The target is hydroxymyristoyl-ACP dehydratase from Bacteroidales.

Target sequence: MRKVPIIHGEGILNLIPQRPPIVMVGSFCGIEGNCSYSALTITADNIFCQGDELQEAGIIEHIAQSAAARIGYLYLQKNEPVPLGFIGSVDKLILHRLPKVGQELFTEITIIQEVFDITLISACVSAAEEMIAECRMKIFLDKK

Starting nanobody, numbered sequentially rather than by an antibody scheme: EVQLVESGGGLVQAGGSLRLSCVASGIPPSLLNVAWYRQPPGNERDWVATIIGDSVIYADSVKGRFTVSRDNAKNTLYLQMNSLEPEDTATYYCWDVDRQIWGQGTLVTVSS

Predicted starting complex, target first:
């Protein structure tokens, strides 16, 4: 089910530390339980595109920034500075297809485990209700 | 049961100001996180601003002209709209982003 954005456009910069030209989340659509939702419309000028297709590295970056947006949202709710996050590992990546310019990615991030500064997530990326990619990812937070 | 009620809409001349209210019931004041959306006649809803905790994030089209504030004692959020333009004409909605509950909307008409 498509979710109404809570924050989108330039507002995304309040949730994540990345800045143009490597912003890979266009909207954040909220949290339900241990799941969060985000979206990205693929544009022709996207740095991760080759031809009319978003490459695997762009999909991985989109997943990582989607997870970062969830964390950023929670820290905004607490009135605390958003921490930096780093990709620790990408596991069990399945790439079903490369998405095309003009498509909108819809991404579900599920928190599997949180231990100290490490968060293990699973990700499911779709476009037009077709599976694009899925993986597990470890995110390390630099909390201060 | 949670309810949101918008008010304060009306007719205003370009360059004028208007303050909208979004009153919530059934929610503790500290838990009220809201997005303001607007729907111009014959168009889709457009995002205006979002308040999460103490942080307010604005759409580019309204930055510097619109201000969101809250009065936790009255369980009310305000949208102060200054320097209004005819393009701001719309039905304005508040939306509890955590509970996904919409208000009924209040119509703002900006005449030239």
């Amino acid at each position: 089910m498509r979710k109404v954005p809570i924050i989108h456009g330039e507002g995304i910069l309040n949730l994540i530390p990345q800045r143009p030209p490597i912003v890979m989340v266009g909207s954040f659509c909220g949290i339900e339980g241990n799941c969060s939702y985000s979206a990205l419309t693929i544009t022709a000028d996207n740095i991760f595109c080759q031809g009319d297709e978003l490459q695997e590295a762009g999909i991985i970056e989109h997943i990582a920034q989607s997870a970062a947006a969830r964390i950023g949202y929670l820290y905004l709710q607490k009135n605390e500075p958003v921490p930096l996050g780093f990709i620790g590992s990408v596991d069990k990546l399945i790439l079903h297809r490369l998405p095309k310019v003009g498509q909108e990615l819809f991404t579900e991030i599920t928190i599997i485990q949180e231990v100290f500064d490490i968060t293990l997530i699973s990700a499911c990326v779709s476009a037009a209700e077709e599976m694009i990619a899925e993986c597990r990812m470890k995110i390390f937070l630099d909390k201060k | 049961e949670v309810q949101l009620v918008e008010s304060g809409g009306g007719l205003v001349q370009a360059g004028g100001s208007l303050r909208l209210s979004c009153v919530a019931s059934g929610i503790p004041p500290s838990l009220l996180n809201v997005a303001w959306y607007r729907q111009p006649p014959g168009n889709e809803r457009d995002w205006v601003a979002t308040i999460i905790g103490d942080s307010v994030i604005y759409a580019d089209s309204v930055k510097g002209r619109f201000t969101v504030s809250r009065d936790n004692a009255k369980n009310t959020l305000y949208l102060q709209m200054n320097s209004l333009e005819p393009e701001d004409t719309a039905t304005y909605y508040c939306w509890d982003v955590d509970r996904q509950i919409w208000g009924q909307g209040t119509l703002v008409t900006v005449s030239s």

All structures and effects on binding are computed predictions, presumably reasonable but not measured.

The first round makes the substitution S55N in the binder's CDR2, where serine only grazes target L76. Relative to the starting design, the predicted interaction is stronger. Asparagine rests against L76, probably because it reaches farther. This variant becomes the reference, the best design so far, on which subsequent substitutions are made.

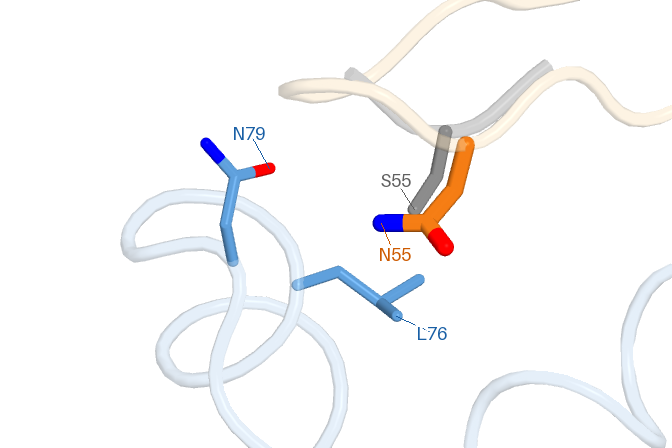
S55N beside target L76 and N79, with the old side chain in gray, the new in orange and target residues in blue. These views use one predicted model apiece and draw its polar contacts as dashes; the text follows the consensus of the predictions, so the two can differ.

Round two combines T50A and I52M in CDR2. Binder T50 hydrogen-bonds to the backbone of target I6 and contacts I7, while binder I52 lies against the target's helical residues Y73, L76 and Q77. Predicted binding goes down sharply, and the pair is discarded. The variant cannot be placed reliably on the target. A lost hydrogen bond or a poorly fitting methionine could be responsible.

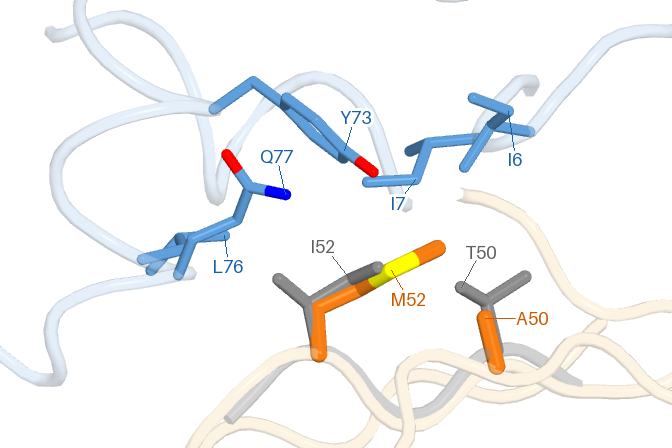
T50A and I52M, overlaid on the earlier design's pose, with target I6, I7, Y73, L76 and Q77.

Round three introduces D54Y in CDR2 and W95Y in CDR3. The aspartate contacts target N79 and forms a backbone hydrogen bond with it, and the tryptophan covers target V4 and I6. The pair seems to hurt modelled binding and is not retained. Binder Y95 still meets both partners, but Y54 has no consistent contact. Either the loss at target N79 or the smaller ring at 95 may be costly.

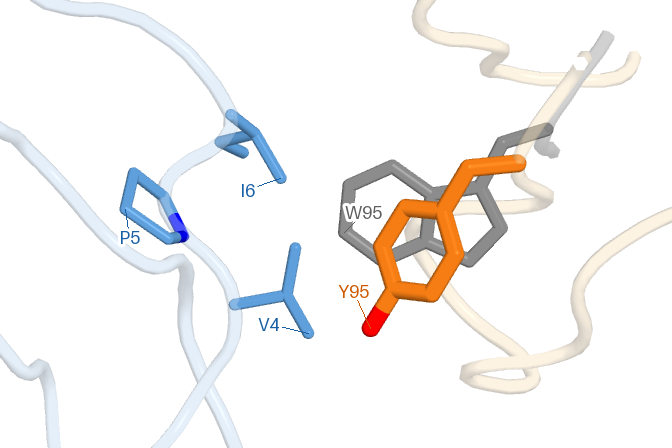
W95Y with target V4, P5 and I6.

Round four pairs I57R with W95F. Binder I57, in CDR2, sits against target I7, G11 and N14, and binder W95 against target V4 and I6. The expected affinity falls steeply, so the reference stands. No dependable bound arrangement emerges. A long, charged arginine may suit this compact, partly nonpolar patch poorly, although this round cannot separate the two substitutions.

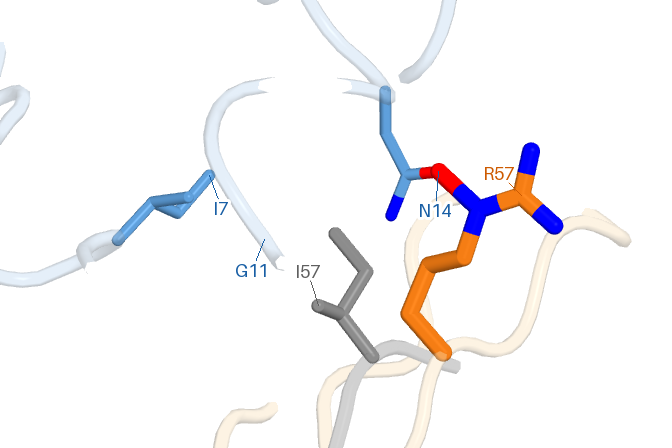
I57R with target I7, G11 and N14.

Round five tests W95F alone, again replacing the tryptophan over target V4 and I6. The model estimates diminished binding, and tryptophan stays. Phenylalanine keeps V4 but loses I6, suggesting that the larger indole spans this nonpolar stretch better. The loss is milder than in round four, which implies that I57R added harm there.

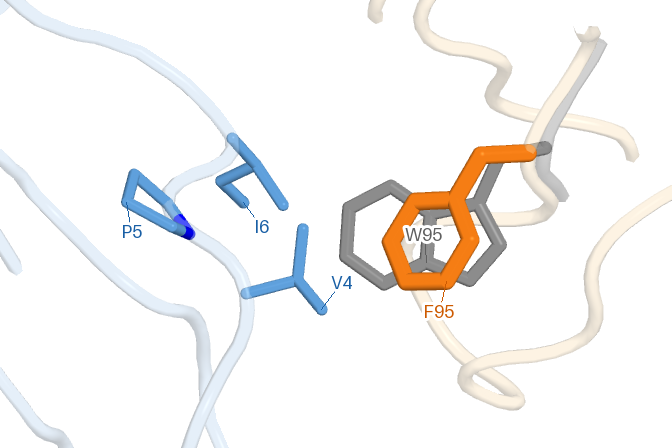
W95F with target V4, P5 and I6.

Round six makes N33Y in CDR1, where asparagine has only marginal contact with target Q77. Predicted binding afterwards is much weaker, and the substitution is dropped. The binder's placement becomes uncertain, so contacts offer no explanation. There may be too little room for an aromatic ring.

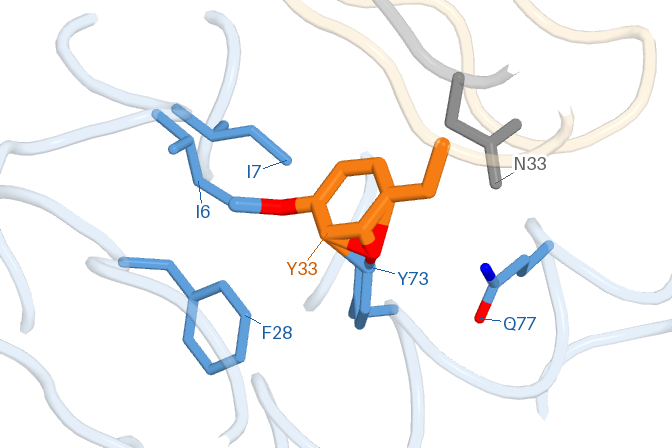
N33Y with target I6, I7, F28, Y73 and Q77.

Round seven changes two CDR2 isoleucines through I52V and I57P. The first contacts target Y73, L76 and Q77, and the second target I7, G11 and N14. Relative to the reference, the computed interaction is much stronger, and both are carried forward. Each new residue keeps the same partners, while binder framework residue W47 gains contacts with target I7 and G11. More compact side chains may let the binder settle closer.

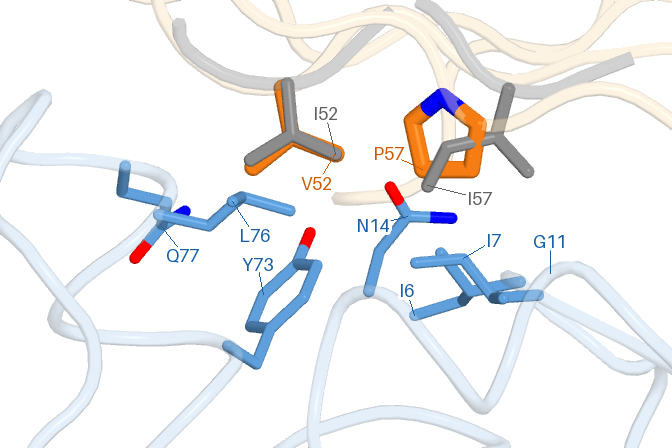
I52V and I57P with target I6, I7, G11, N14, Y73, L76 and Q77.

Round eight applies P57I, restoring isoleucine where proline meets target I7, G11 and N14. Predicted binding stays roughly put, and the reference keeps proline. Isoleucine touches the same residues, while binder T50 gains target I7 and binder W47 loses target G11. Since proline and isoleucine are nearly interchangeable here, the preceding gain appears to come mainly from I52V. Valine probably fits the target helix better for being one carbon smaller.

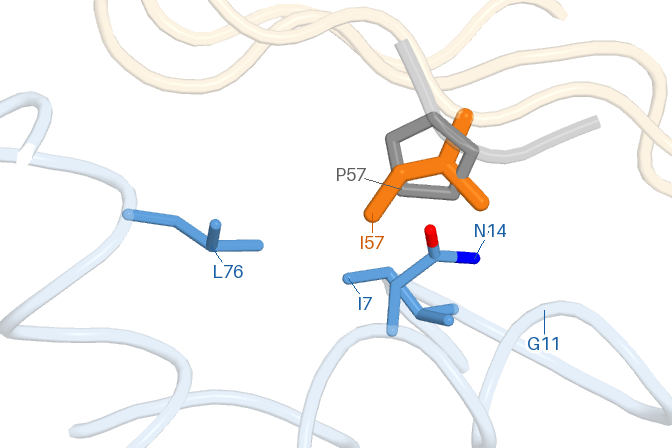
P57I with target I7, G11, N14 and L76.

Round nine makes W95T, exchanging the ring over target V4 and I6 for a small polar side chain. This seems to hurt modelled binding badly and is rejected. Threonine finds no lasting contact, and binder N55 loses a hydrogen bond to target N79, although binder T50 gains target I7. Threonine is presumably too short to cover the surface that the aromatic residues reach.

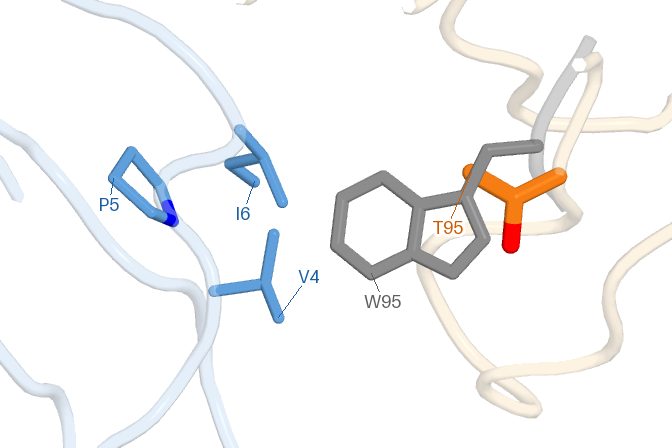
W95T with target V4, P5 and I6.

Round ten combines P57I with Q100D. The proline lies against target I7, G11 and N14, whereas the CDR3 glutamine has no stable partner on the target. Predicted affinity rises, and this variant becomes the reference. Position 57 and its surroundings behave as in round eight. In addition, binder D100 brushes target R2, binder V97 forms a backbone hydrogen bond with that arginine, and binder W95 gains target P5. Because P57I alone was about neutral, Q100D is the likely source of the gain, perhaps by drawing CDR3 toward the arginine's positive charge.

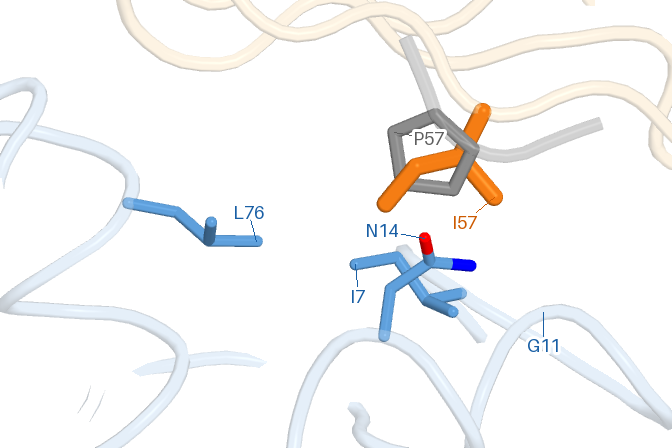
P57I beside target I7, G11, N14 and L76.

Round eleven introduces N33D and V52I. The asparagine lightly touches target Y73 and Q77, and the valine rests on both of these and L76. The model estimates reduced binding, so neither is kept. Binder D33 hydrogen-bonds to target Q77, binder D98 gains a hydrogen bond to target Y73, and isoleucine retains valine's partners. These contacts do not explain the decline. It agrees with the earlier preference for valine at 52, though a cost from the new charge at 33 cannot be excluded.

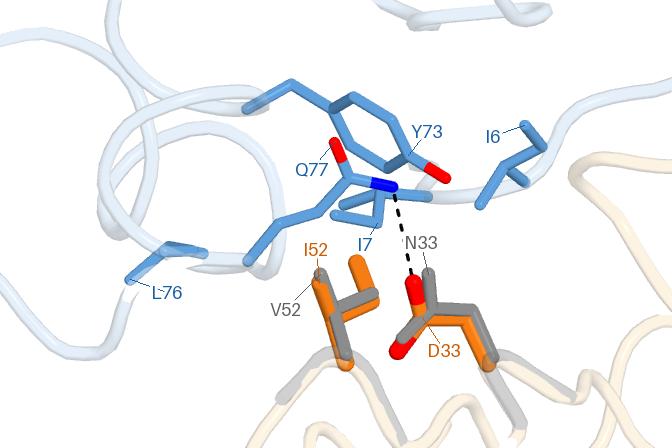
V52I and N33D with target I6, I7, Y73, L76 and Q77.

Round twelve makes V97L in CDR3, where valine contacts target I6 and has the backbone hydrogen bond with target R2. Computed binding is weaker, and valine remains. Leucine still touches I6, but the bond to R2 disappears, as does the contact between binder W95 and target P5. The longer side chain probably nudges the loop out of position.

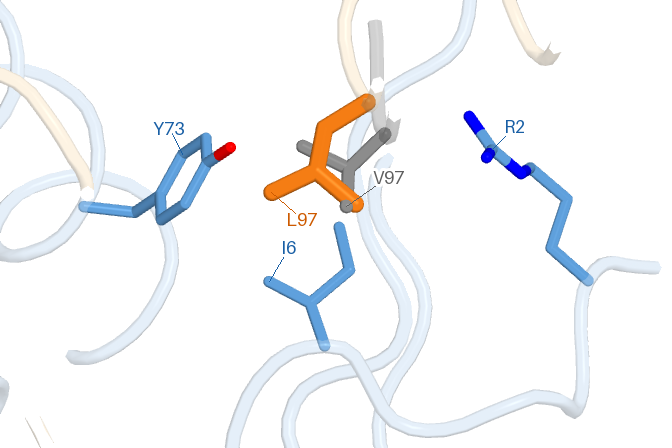
V97L with target R2, I6 and Y73.

Round thirteen applies I57S to the isoleucine facing target I7, G11 and N14. Relative to the reference, the predicted interaction is far weaker, and the substitution is set aside. Serine only skims these three residues. Binder W47 loses its contact with target I7 and its hydrogen bond to the I6 backbone, and binder D54 loses a hydrogen bond to target N79. A salt bridge gained between binder K63 and target E10 does not compensate. Nonpolar bulk at 57 thus appears to support the surrounding interface.

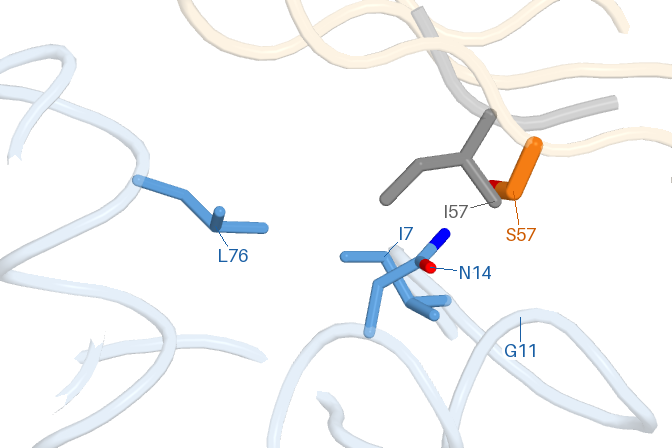
I57S with target I7, G11, N14 and L76.

Round fourteen pairs T50A with N55I. The threonine hydrogen-bonds to the backbone of target I6 and contacts I6 and I7. The asparagine rests on target L76 and hydrogen-bonds to its backbone and to target N79. Expected binding goes down greatly, leaving the reference unchanged. No trustworthy complex is obtained. Neither new side chain can form hydrogen bonds, which is a plausible cause, but their separate effects are unknown.

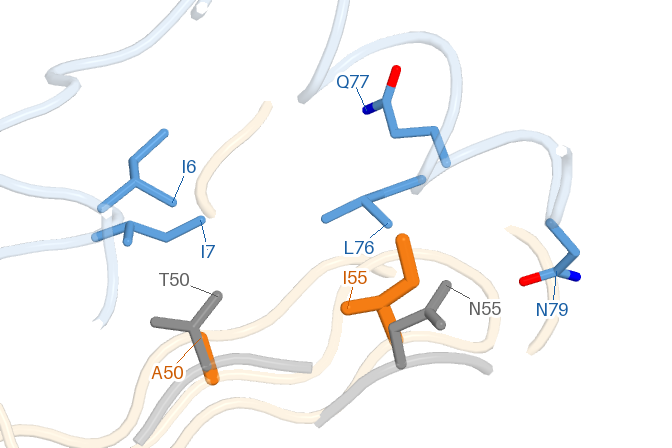
N55I and T50A, overlaid on the earlier design's pose, with target I6, I7, L76, Q77 and N79.

Round fifteen combines T50I and D54Y, replacing the threonine on target I6 and I7 and the aspartate hydrogen-bonded to target N79. The pair seems to hurt predicted binding severely and is discarded. The binding geometry is again unresolved. D54Y was part of a milder loss in round three, so suspicion falls on removal of the threonine hydroxyl, although no variant changes position 50 alone.

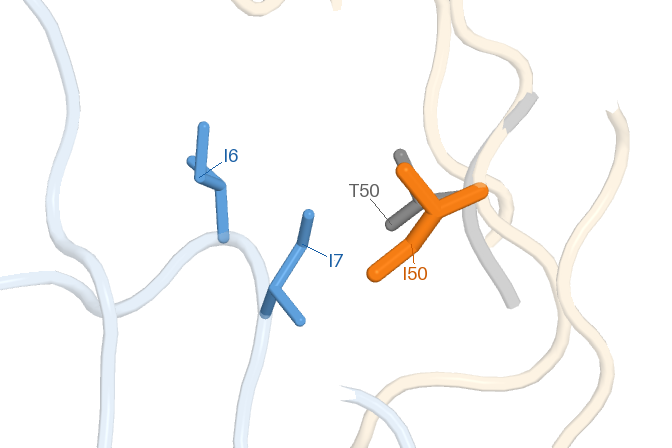
T50I with target I6 and I7.

The best design overall is that of round ten, which carries I52V, S55N and Q100D. It is predicted to bind much more strongly than the starting nanobody, and its interface is modelled with confidence.

Final sequence: EVQLVESGGGLVQAGGSLRLSCVASGIPPSLLNVAWYRQPPGNERDWVATIVGDNVIYADSVKGRFTVSRDNAKNTLYLQMNSLEPEDTATYYCWDVDRDIWGQGTLVTVSS

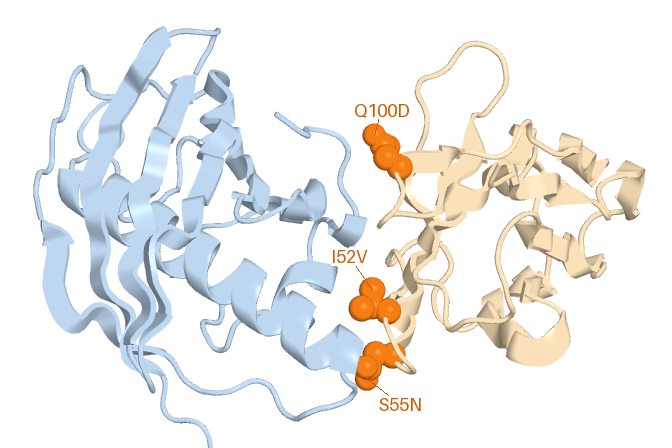
The whole final complex, with the target in pale blue, the binder in pale orange and side chains that differ from the start as orange spheres.

The predictions favor a binder that covers the target's N-terminal stretch from V4 to H8 with nonpolar side chains while hydrogen-bonding to its backbone. Binder Y37, W47 and T50 supply those bonds, and W95 and V97 add nonpolar cover. Tryptophan is preferred at 95, valine over leucine at 97, and aspartate over glutamine at 100, near target R2. In CDR2, the favored residues are a compact valine at 52 against target Y73, L76 and Q77, and isoleucine or proline at 57 against target I7, G11 and N14. Aspartate at 54 and asparagine at 55 provide polar partners for target N79.

The predictions disfavor shrinking binder position 95, lengthening 97, placing tyrosine at 33, or putting serine or arginine at 57. Threonine at 50 is also best retained, since every variant lacking it is predicted to bind far more weakly, though each also carries a second substitution.